Fitting a nanobody to an exposed helix on a receiver domain

The chemical problem at this site was to cover a greasy patch edged with polar groups. The target, a response regulator receiver domain-containing protein from Bacteroidota, presented hydrophobic side chains on a helix, with charged residues alongside and a loop nearby. All structures and outcomes here came from computation, and none was measured experimentally.

Target sequence: METNTLHFIIVDDDDISNFITKSVIMENSPQAEVISFTEPEKGLEYVLSLFKKQKEGKAILLLDINMPSMTGWQFMEVLEQKEPAVSERLLVYILSSSVEPADQERARVNLQIRDYIMKPLTHDAIIFNSLN

Starting nanobody: QVQLQESGGGLVQAGGSLRLSCATSTHLDSGYLMAWFRQAPGKEREFVAVLFYSGPLEDYANSVKNRFTISRDNAKNTVYLQMNSLKPEDTAVYYCAAIRIDYSSGGGGYIYNWGQGTQVTVSS

Backbone model:
Amino acid sequence: METNTLHFIIVDDDDISNFITKSVIMENSPQAEVISFTEPEKGLEYVLSLFKKQKEGKAILLLDINMPSMTGWQFMEVLEQKEPAVSERLLVYILSSSVEPADQERARVNLQIRDYIMKPLTHDAIIFNSLN
Amino acid sequence: QVQLQESGGGLVQAGGSLRLSCATSTHLDSGYLMAWFRQAPGKEREFVAVLFYSGPLEDYANSVKNRFTISRDNAKNTVYLQMNSLKPEDTAVYYCAAIRIDYSSGGGGYIYNWGQGTQVTVSS
């Protein structure tokens, strides 16, 4: 059942941002599976389903903060409540346009969040260094 | 500044096809995305399709996948939207956009250059 395919999950209500992020991921990791959700509730449902499946390795979540129906912070709160060992199955990165120092600090102090990445995703992003 | 002009809108019966064109005022570099958006009366503008001006990747809203195709002719500085199997819910003003990434603030954003729009009406 295991594959060596990297699995990226993008949750962001902005289709243009999702397209750019996907294109960077595919250029860096042509074999990667990339799925995106413009509705954060559907993204959360999908992410939670990964914890129920047999899975070797970790998936990578790229999570926006400012989304109308559910902020990235609310997303993380629900995820952590339902799955306290998030980091065992999921590498979480914030990928956001927010320049607010409070948002960056909130990500920095959350042990379940690996890093805060400013949009747009670029080929030199920290997530790609970790995979090499 | 990039100027965009859409054409090809009109009235068509459900199940029919139209091809929209978006001419740009100049040749765009590889940093641009070209996109189609649409806005139905009383609704917010919504994404339809996108491609890089000079790359192979493209993407579509779920509601139009397998019915619409975005393409480009770089020699004519033109982007197209081929719309097949049209439905009444596709009725909208269709806008072309040229989009580039704004690196100037350190907080990522996108700069949109919009066309004027072209009306597509799909009768039942």
């Amino acid at each position: 059942m295991e594959t060596n395919t990297l699995h990226f999950i993008i949750v962001d209500d902005d289709d243009i941002s999702n397209f750019i992020t996907k294109s960077v991921i595919m250029e860096n990791s042509p074999q990667a599976e990339v799925i995106s959700f413009t509705e954060p509730e559907k993204g959360l449902e999908y992410v939670l389903s990964l914890f129920k499946k047999q899975k070797e390795g970790k998936a990578i979540l790229l999570l926006d903060i400012n989304m109308p129906s559910m902020t990235g912070w609310q997303f993380m709160e629900v995820l952590e409540q339902k799955e306290p060992a998030v980091s065992e199955r999921l590498l979480v990165y914030i990928l956001s346009s927010s320049v607010e120092p409070a948002d960056q600090e909130r990500a920095r102090v959350n042990l379940q969040i690996r890093d805060y990445i400013m949009k747009p995703l670029t080929h030199d992003a920290i997530i790609f260094n970790s995979l090499n | 500044q990039v100027q965009l002009q859409e054409s090809g809108g009109g009235l068509v019966q459900a199940g029919g096809s139209l091809r929209l064109s978006c001419a740009t005022s100049t040749h765009l570099d590889s940093g641009y995305l070209m996109a189609w958006f649409r806005q139905a009366p009383g609704k917010e503008r919504e994404f339809v399709a996108v491609l890089f001006y000079s790359g192979p990747l493209e993407d579509y809203a779920n509601s139009v996948k397998n019915r619409f195709t975005i393409s480009r002719d770089n020699a004519k500085n033109t982007v197209y939207l081929q719309m097949n199997s049209l439905k009444p819910e596709d009725t909208a003003v269709y806008y072309c956009a040229a989009i580039r990434i704004d690196y100037s603030s350190g907080g990522g954003g996108y700069i949109y250059n919009w066309g004027q729009g072209t009306q597509v009406t799909v009768s039942s």

Numbering is sequential along each chain and follows no antibody scheme. Initially, the binder's F37, F47, V50 and I99 met target I16, while L33, V50, F52, L57 and D59 surrounded target F19. CDR3 reached toward target I20 and P120. Each step made several swaps in the parent, the best binder up to that point.

The first step combined F52I, I101S and Y110F, and predicted binding was much weaker. In CDR2, I52 kept target F19 but lost S23. In CDR3, the small, polar S101 only grazed target P120, where isoleucine had packed, while F110 still met target S17 and I20. Binder Y112 gained target I16, evidently too little to compensate.

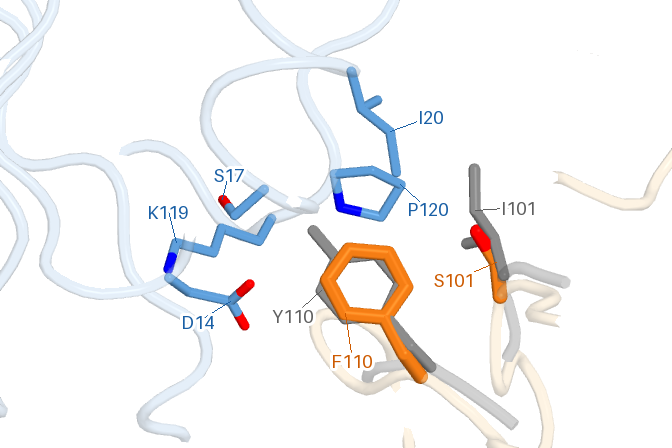
Y110F and I101S near target S17, I20 and P120, with old side chains gray, new ones orange and target residues blue. Throughout, dashed lines are the polar contacts of just the one model drawn; the description keeps to bonds found in a majority of the models.

E58Y in CDR2, with G108Y and Y112K in CDR3, was predicted to be severely damaging. No reliable complex emerged. E58 and Y112 had been marginal, but the G108 backbone had hydrogen-bonded to target S97 and K119, and tyrosine may have been too bulky there.

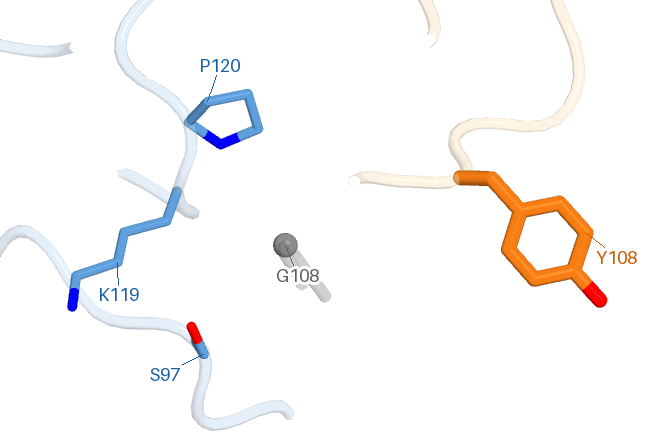
G108Y laid onto the parent's pose, near target S97, K119 and P120.

With A35L, V50L and L57Q, predicted binding fell sharply, and the pose became uncertain. A35 in CDR1 and V50 in CDR2 lay by target I16, so enlarging both may have crowded it. Glutamine also put a polar amide where L57 had covered target F19 and S23.

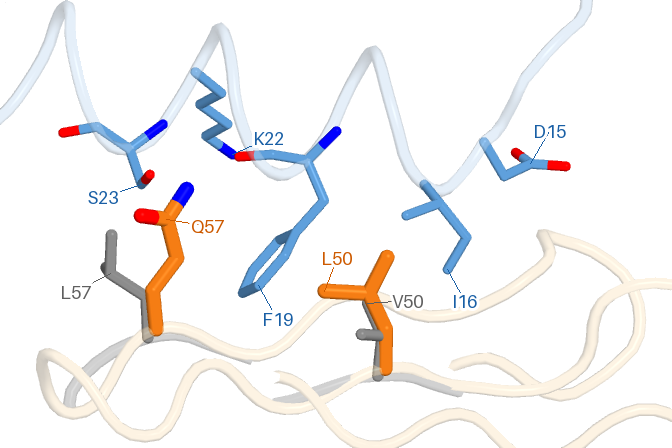
L57Q and V50L laid onto the parent's pose, near target I16, F19 and S23.

F52I, G106W and Y112F together weakened predicted binding. The CDR3 tryptophan packed against target M118, which glycine had hardly reached. However, I52 again lost target S23, and F112 gave up a faint contact with target I16.

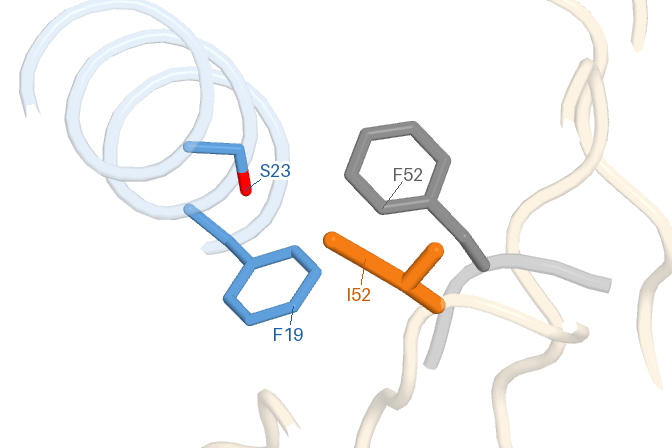
F52I beside target F19 and S23.

Next came L33F, L51I and Y110F, which were predicted to be damaging. In CDR1, F33 covered target F19 and I20 as leucine had, CDR2 position 51 stayed peripheral, and F110 added target I16. These contacts did not explain the decline.

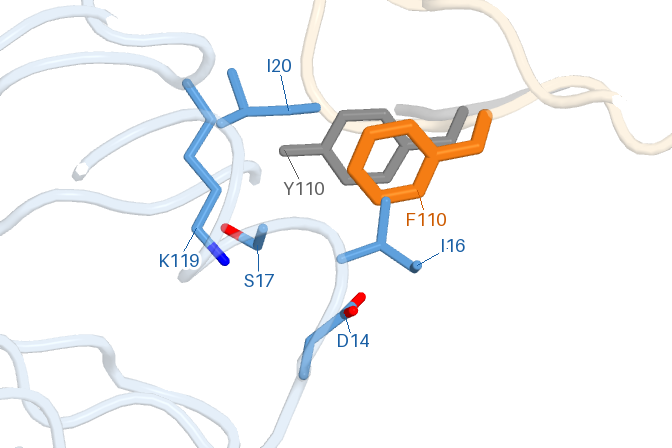
Y110F near target I16, S17 and I20.

F52L, I101V and G108P gave stronger predicted binding and became part of a new parent. L52 kept target F19 while releasing S23, so losing that serine contact was not prohibitive. V101 met target I20 as well as P120, and binder Y103 gained target T122. P108 gave up glycine's hydrogen bonds and had no persistent contact. Proline restricts the backbone and may have helped settle CDR3, but the three contributions could not be separated.

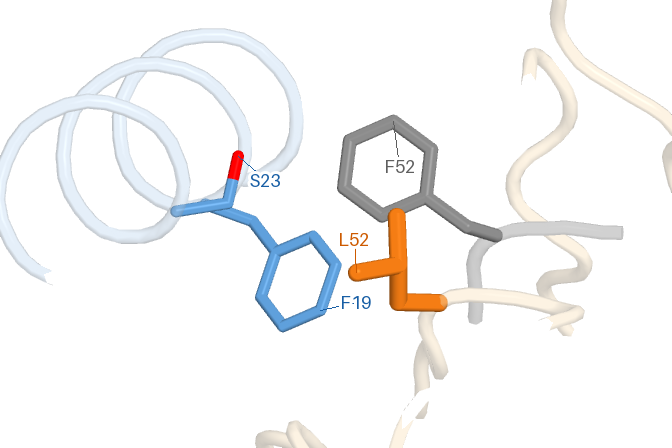
F52L beside target F19 and S23.

The step combining Y53I, E58I and Y110V was predicted to be advantageous, and all three swaps were carried forward. In CDR2, position 53 remained out of steady contact and 58 still just brushed target F19. V110 kept target I20 and P120 but lost the tyrosine's packing and hydrogen bond with S17, while binder Y103 lost target P120. Contacts alone did not account for the gain, though a compact hydrophobe may have fitted that spot more easily.

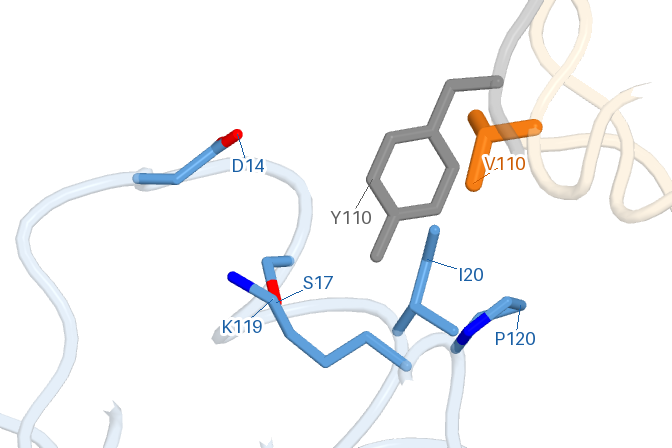
Y110V near target S17, I20 and P120.

Predicted binding was weaker after V50I, L52V and Y103F. The phenylalanine in CDR3 added target V24 and H123 to its T122 contact, and V52 kept target F19. Yet I50 and binder Y112 both lost target I16, and binder V110 lost target P120. Gains at the rim apparently did not repay losses at the center.

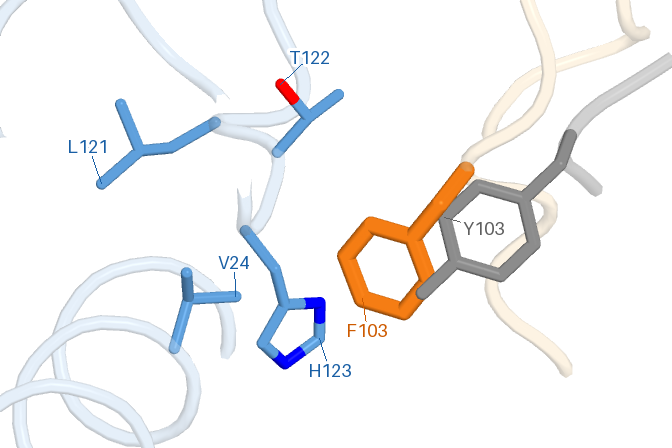
Y103F near target V24, T122 and H123.

D29S and M34V in CDR1, with G107N in CDR3, were predicted to be tolerated, with essentially no change. None of these positions touched the target consistently before or after, and the parent was retained.

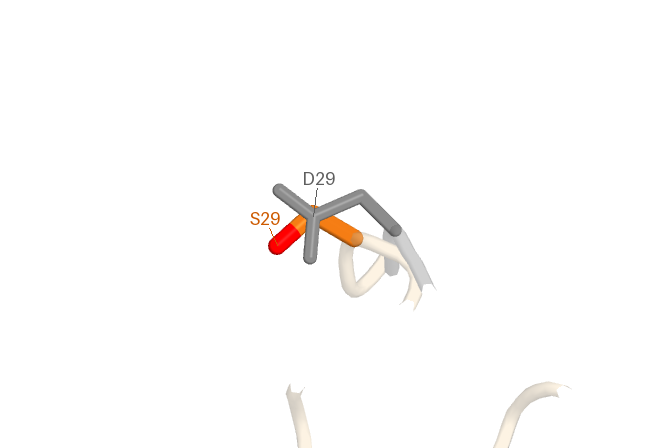
D29S, with no target residue close enough to be drawn.

Three CDR2 swaps, L51F, L57V and D59H, made predicted binding far weaker. L57 had spanned target F19, K22 and S23, whereas the shorter valine reached only F19. H59 still met F19 but removed a negative charge near the target lysine. F51 stayed peripheral, and binder V110 lost target P120.

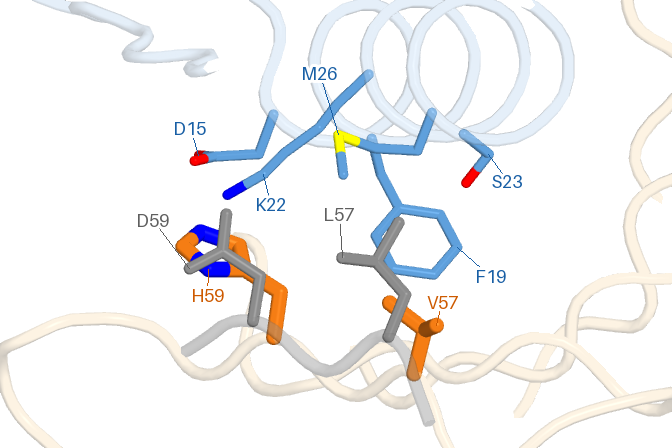
L57V and D59H near target F19, K22 and S23.

L33Q, L51W and Y103K were predicted to be highly damaging, leaving no dependable pose. L33 had packed against target F19 and Y103 against target T122, and their more polar replacements were probably poorer covers. Tryptophan also added bulk at a position that had scarcely met the target.

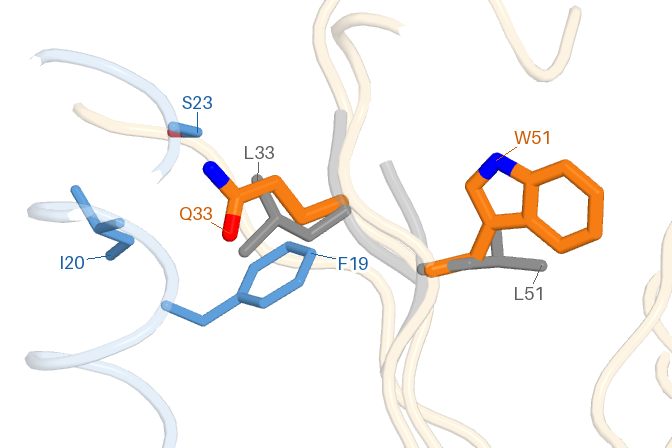
L33Q and L51W laid onto the parent's pose, near target F19 and I20.

When L33M, D59Y and Y112F were tried, predicted binding weakened. M33 added target I20, F112 kept target I16, and Y59 retained target F19 while packing against and hydrogen-bonding to D15. The richer contacts offered no explanation for the result.

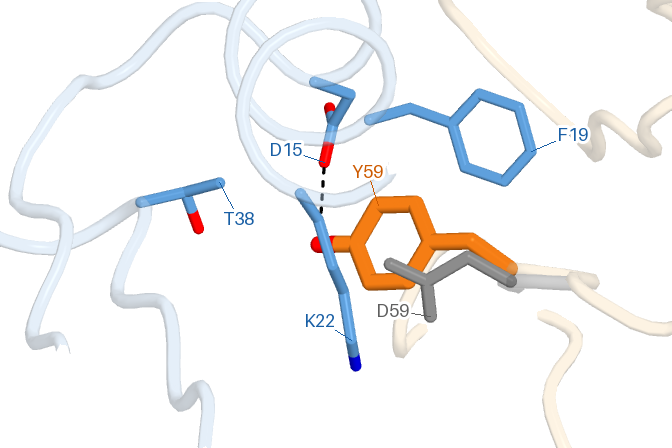
D59Y near target D15, F19 and K22.

V50F, I58L and Y103N brought a large drop in predicted binding, and the binder could not be placed reliably. Valine had sat against both target I16 and F19, where a ring may not have fitted. Asparagine also removed the aromatic surface facing target T122, while position 58 had contributed little contact.

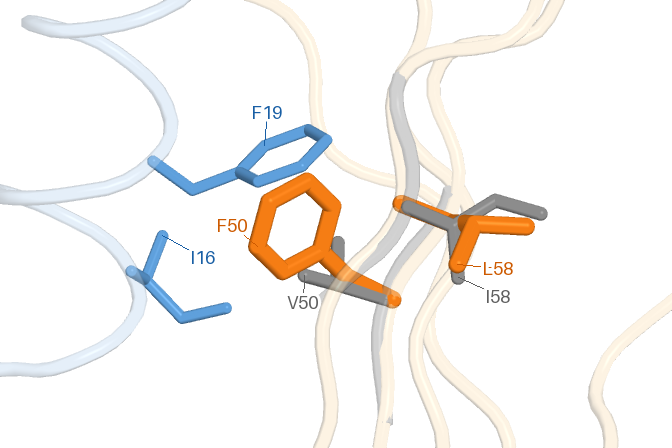
V50F and I58L laid onto the parent's pose, near target I16 and F19.

For V50I, L51F and L57A, predicted binding was much weaker. I50 held both target I16 and F19 this time, and F51 remained marginal. The clearest change was at A57, which kept target F19 but lost K22 and S23, suggesting that leucine's reach mattered.

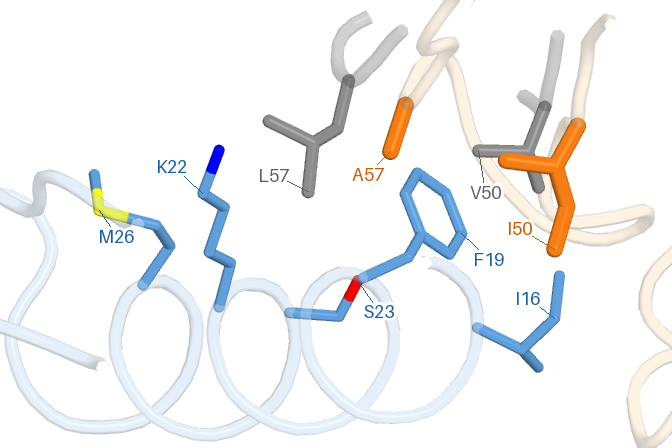
L57A and V50I near target I16, F19, K22 and S23.

The combination of L52I, L57Y and G109D was predicted to be very damaging. I52 only skimmed target F19, and Y57 exchanged target K22 and S23 for M26, so size alone did not seem to replace leucine. In CDR3, D109 lost glycine's faint contact with target P120, and binder V101 lost target I20.

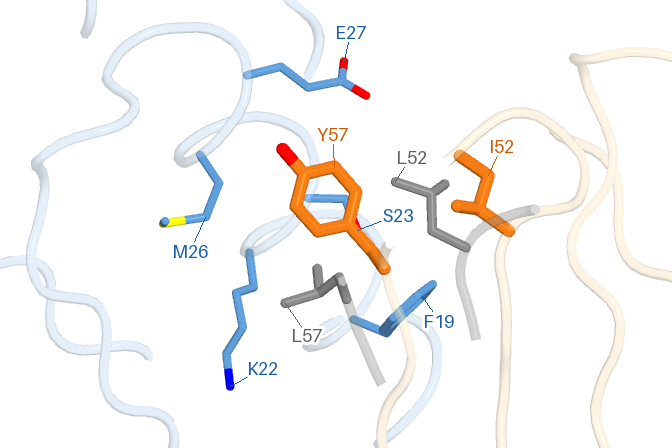
L57Y and L52I near target F19, K22, S23 and M26.

I58L, D59E and Y112Q greatly weakened predicted binding. The longer E59 formed a salt bridge with target K22, and position 58 stayed marginal. But binder L57 lost that same lysine, Q112 lost target I16, and binder V110 lost target I20 and P120. An exposed ion pair, competing with water, was probably poor compensation for that packing.

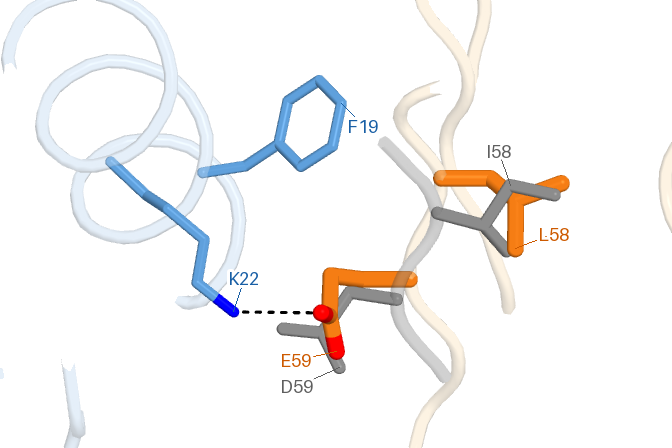
D59E and I58L near target F19 and K22.

L33V, L57R and Y103L were predicted to be damaging. V33 kept target F19, and L103 added target P120 to T122. R57 still covered target F19, hydrogen-bonded to S23 and reached M26, but lost K22, whose like charge may have repelled it. Binder V110 also lost target I20.

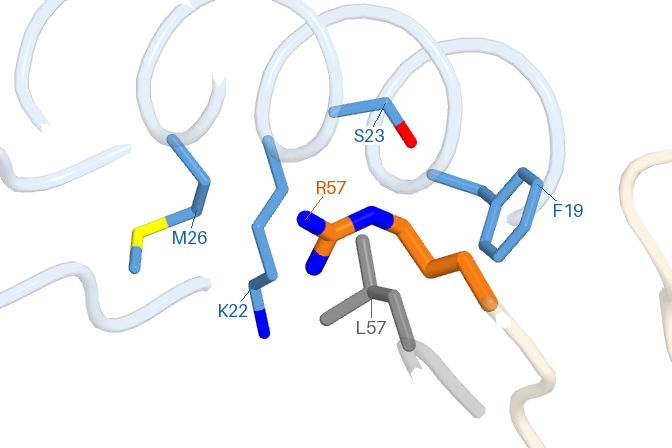
L57R near target F19, K22, S23 and M26.

With A35I, I58M and D59N, predicted binding was far weaker and no credible pose remained. Isoleucine may have crowded the space where A35 just reached target I16, as leucine may have done earlier. I58 had only brushed target F19, while asparagine neutralized the aspartate packed against that ring.

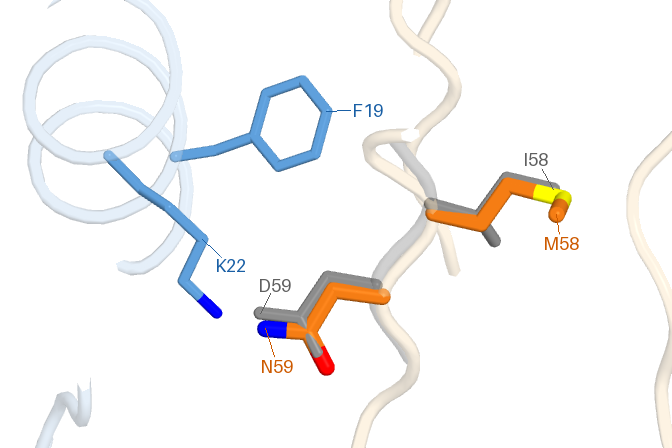
D59N and I58M laid onto the parent's pose, near target F19 and K22.

The best design overall came from the seventh step and carried F52L, Y53I, E58I, I101V, G108P and Y110V. Its predicted binding was much stronger than that of the starting nanobody, and its interface was modelled with confidence.

Final nanobody: QVQLQESGGGLVQAGGSLRLSCATSTHLDSGYLMAWFRQAPGKEREFVAVLLISGPLIDYANSVKNRFTISRDNAKNTVYLQMNSLKPEDTAVYYCAAIRVDYSSGGPGVIYNWGQGTQVTVSS

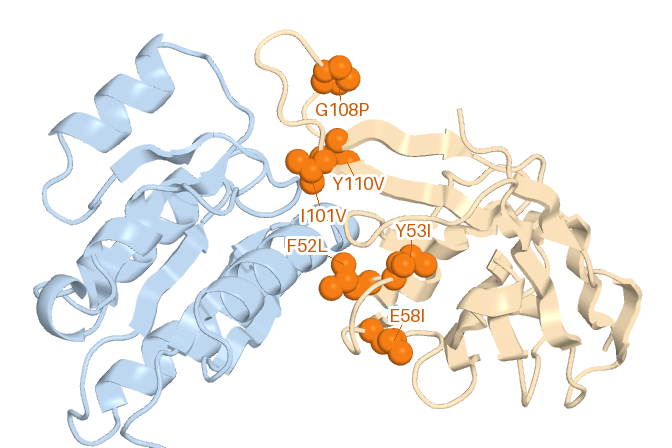
The final complex, with the target pale blue, the binder pale orange and side chains that differ from the start as orange spheres.

The predictions favored a close, mostly hydrophobic fit around target I16, F19 and I20, although grouped swaps made each positional preference an inference. Target I16 was held by framework aromatics F37 and F47, together with binder V50, I99 and Y112. Target F19 was enclosed by binder L33, V50, L52, L57 and D59. Leucine was favored at 52, where the beta-branched isoleucine and valine appeared only in designs with weaker predicted binding, and at 57, where it also spanned target K22 and S23. In CDR3, the preferred arrangement put compact valines at 101 and 110 against target I20, with V110 reaching target P120, proline at 108, and Y103 on target T122.

The predictions argued against enlarging binder A35 or V50, shortening L57, replacing D59, or putting polar side chains at 33, 101, 103 or 112. Added hydrogen bonds, a salt bridge and extra rim contacts did not by themselves mark a better design, and were best not pursued at the expense of the central packing.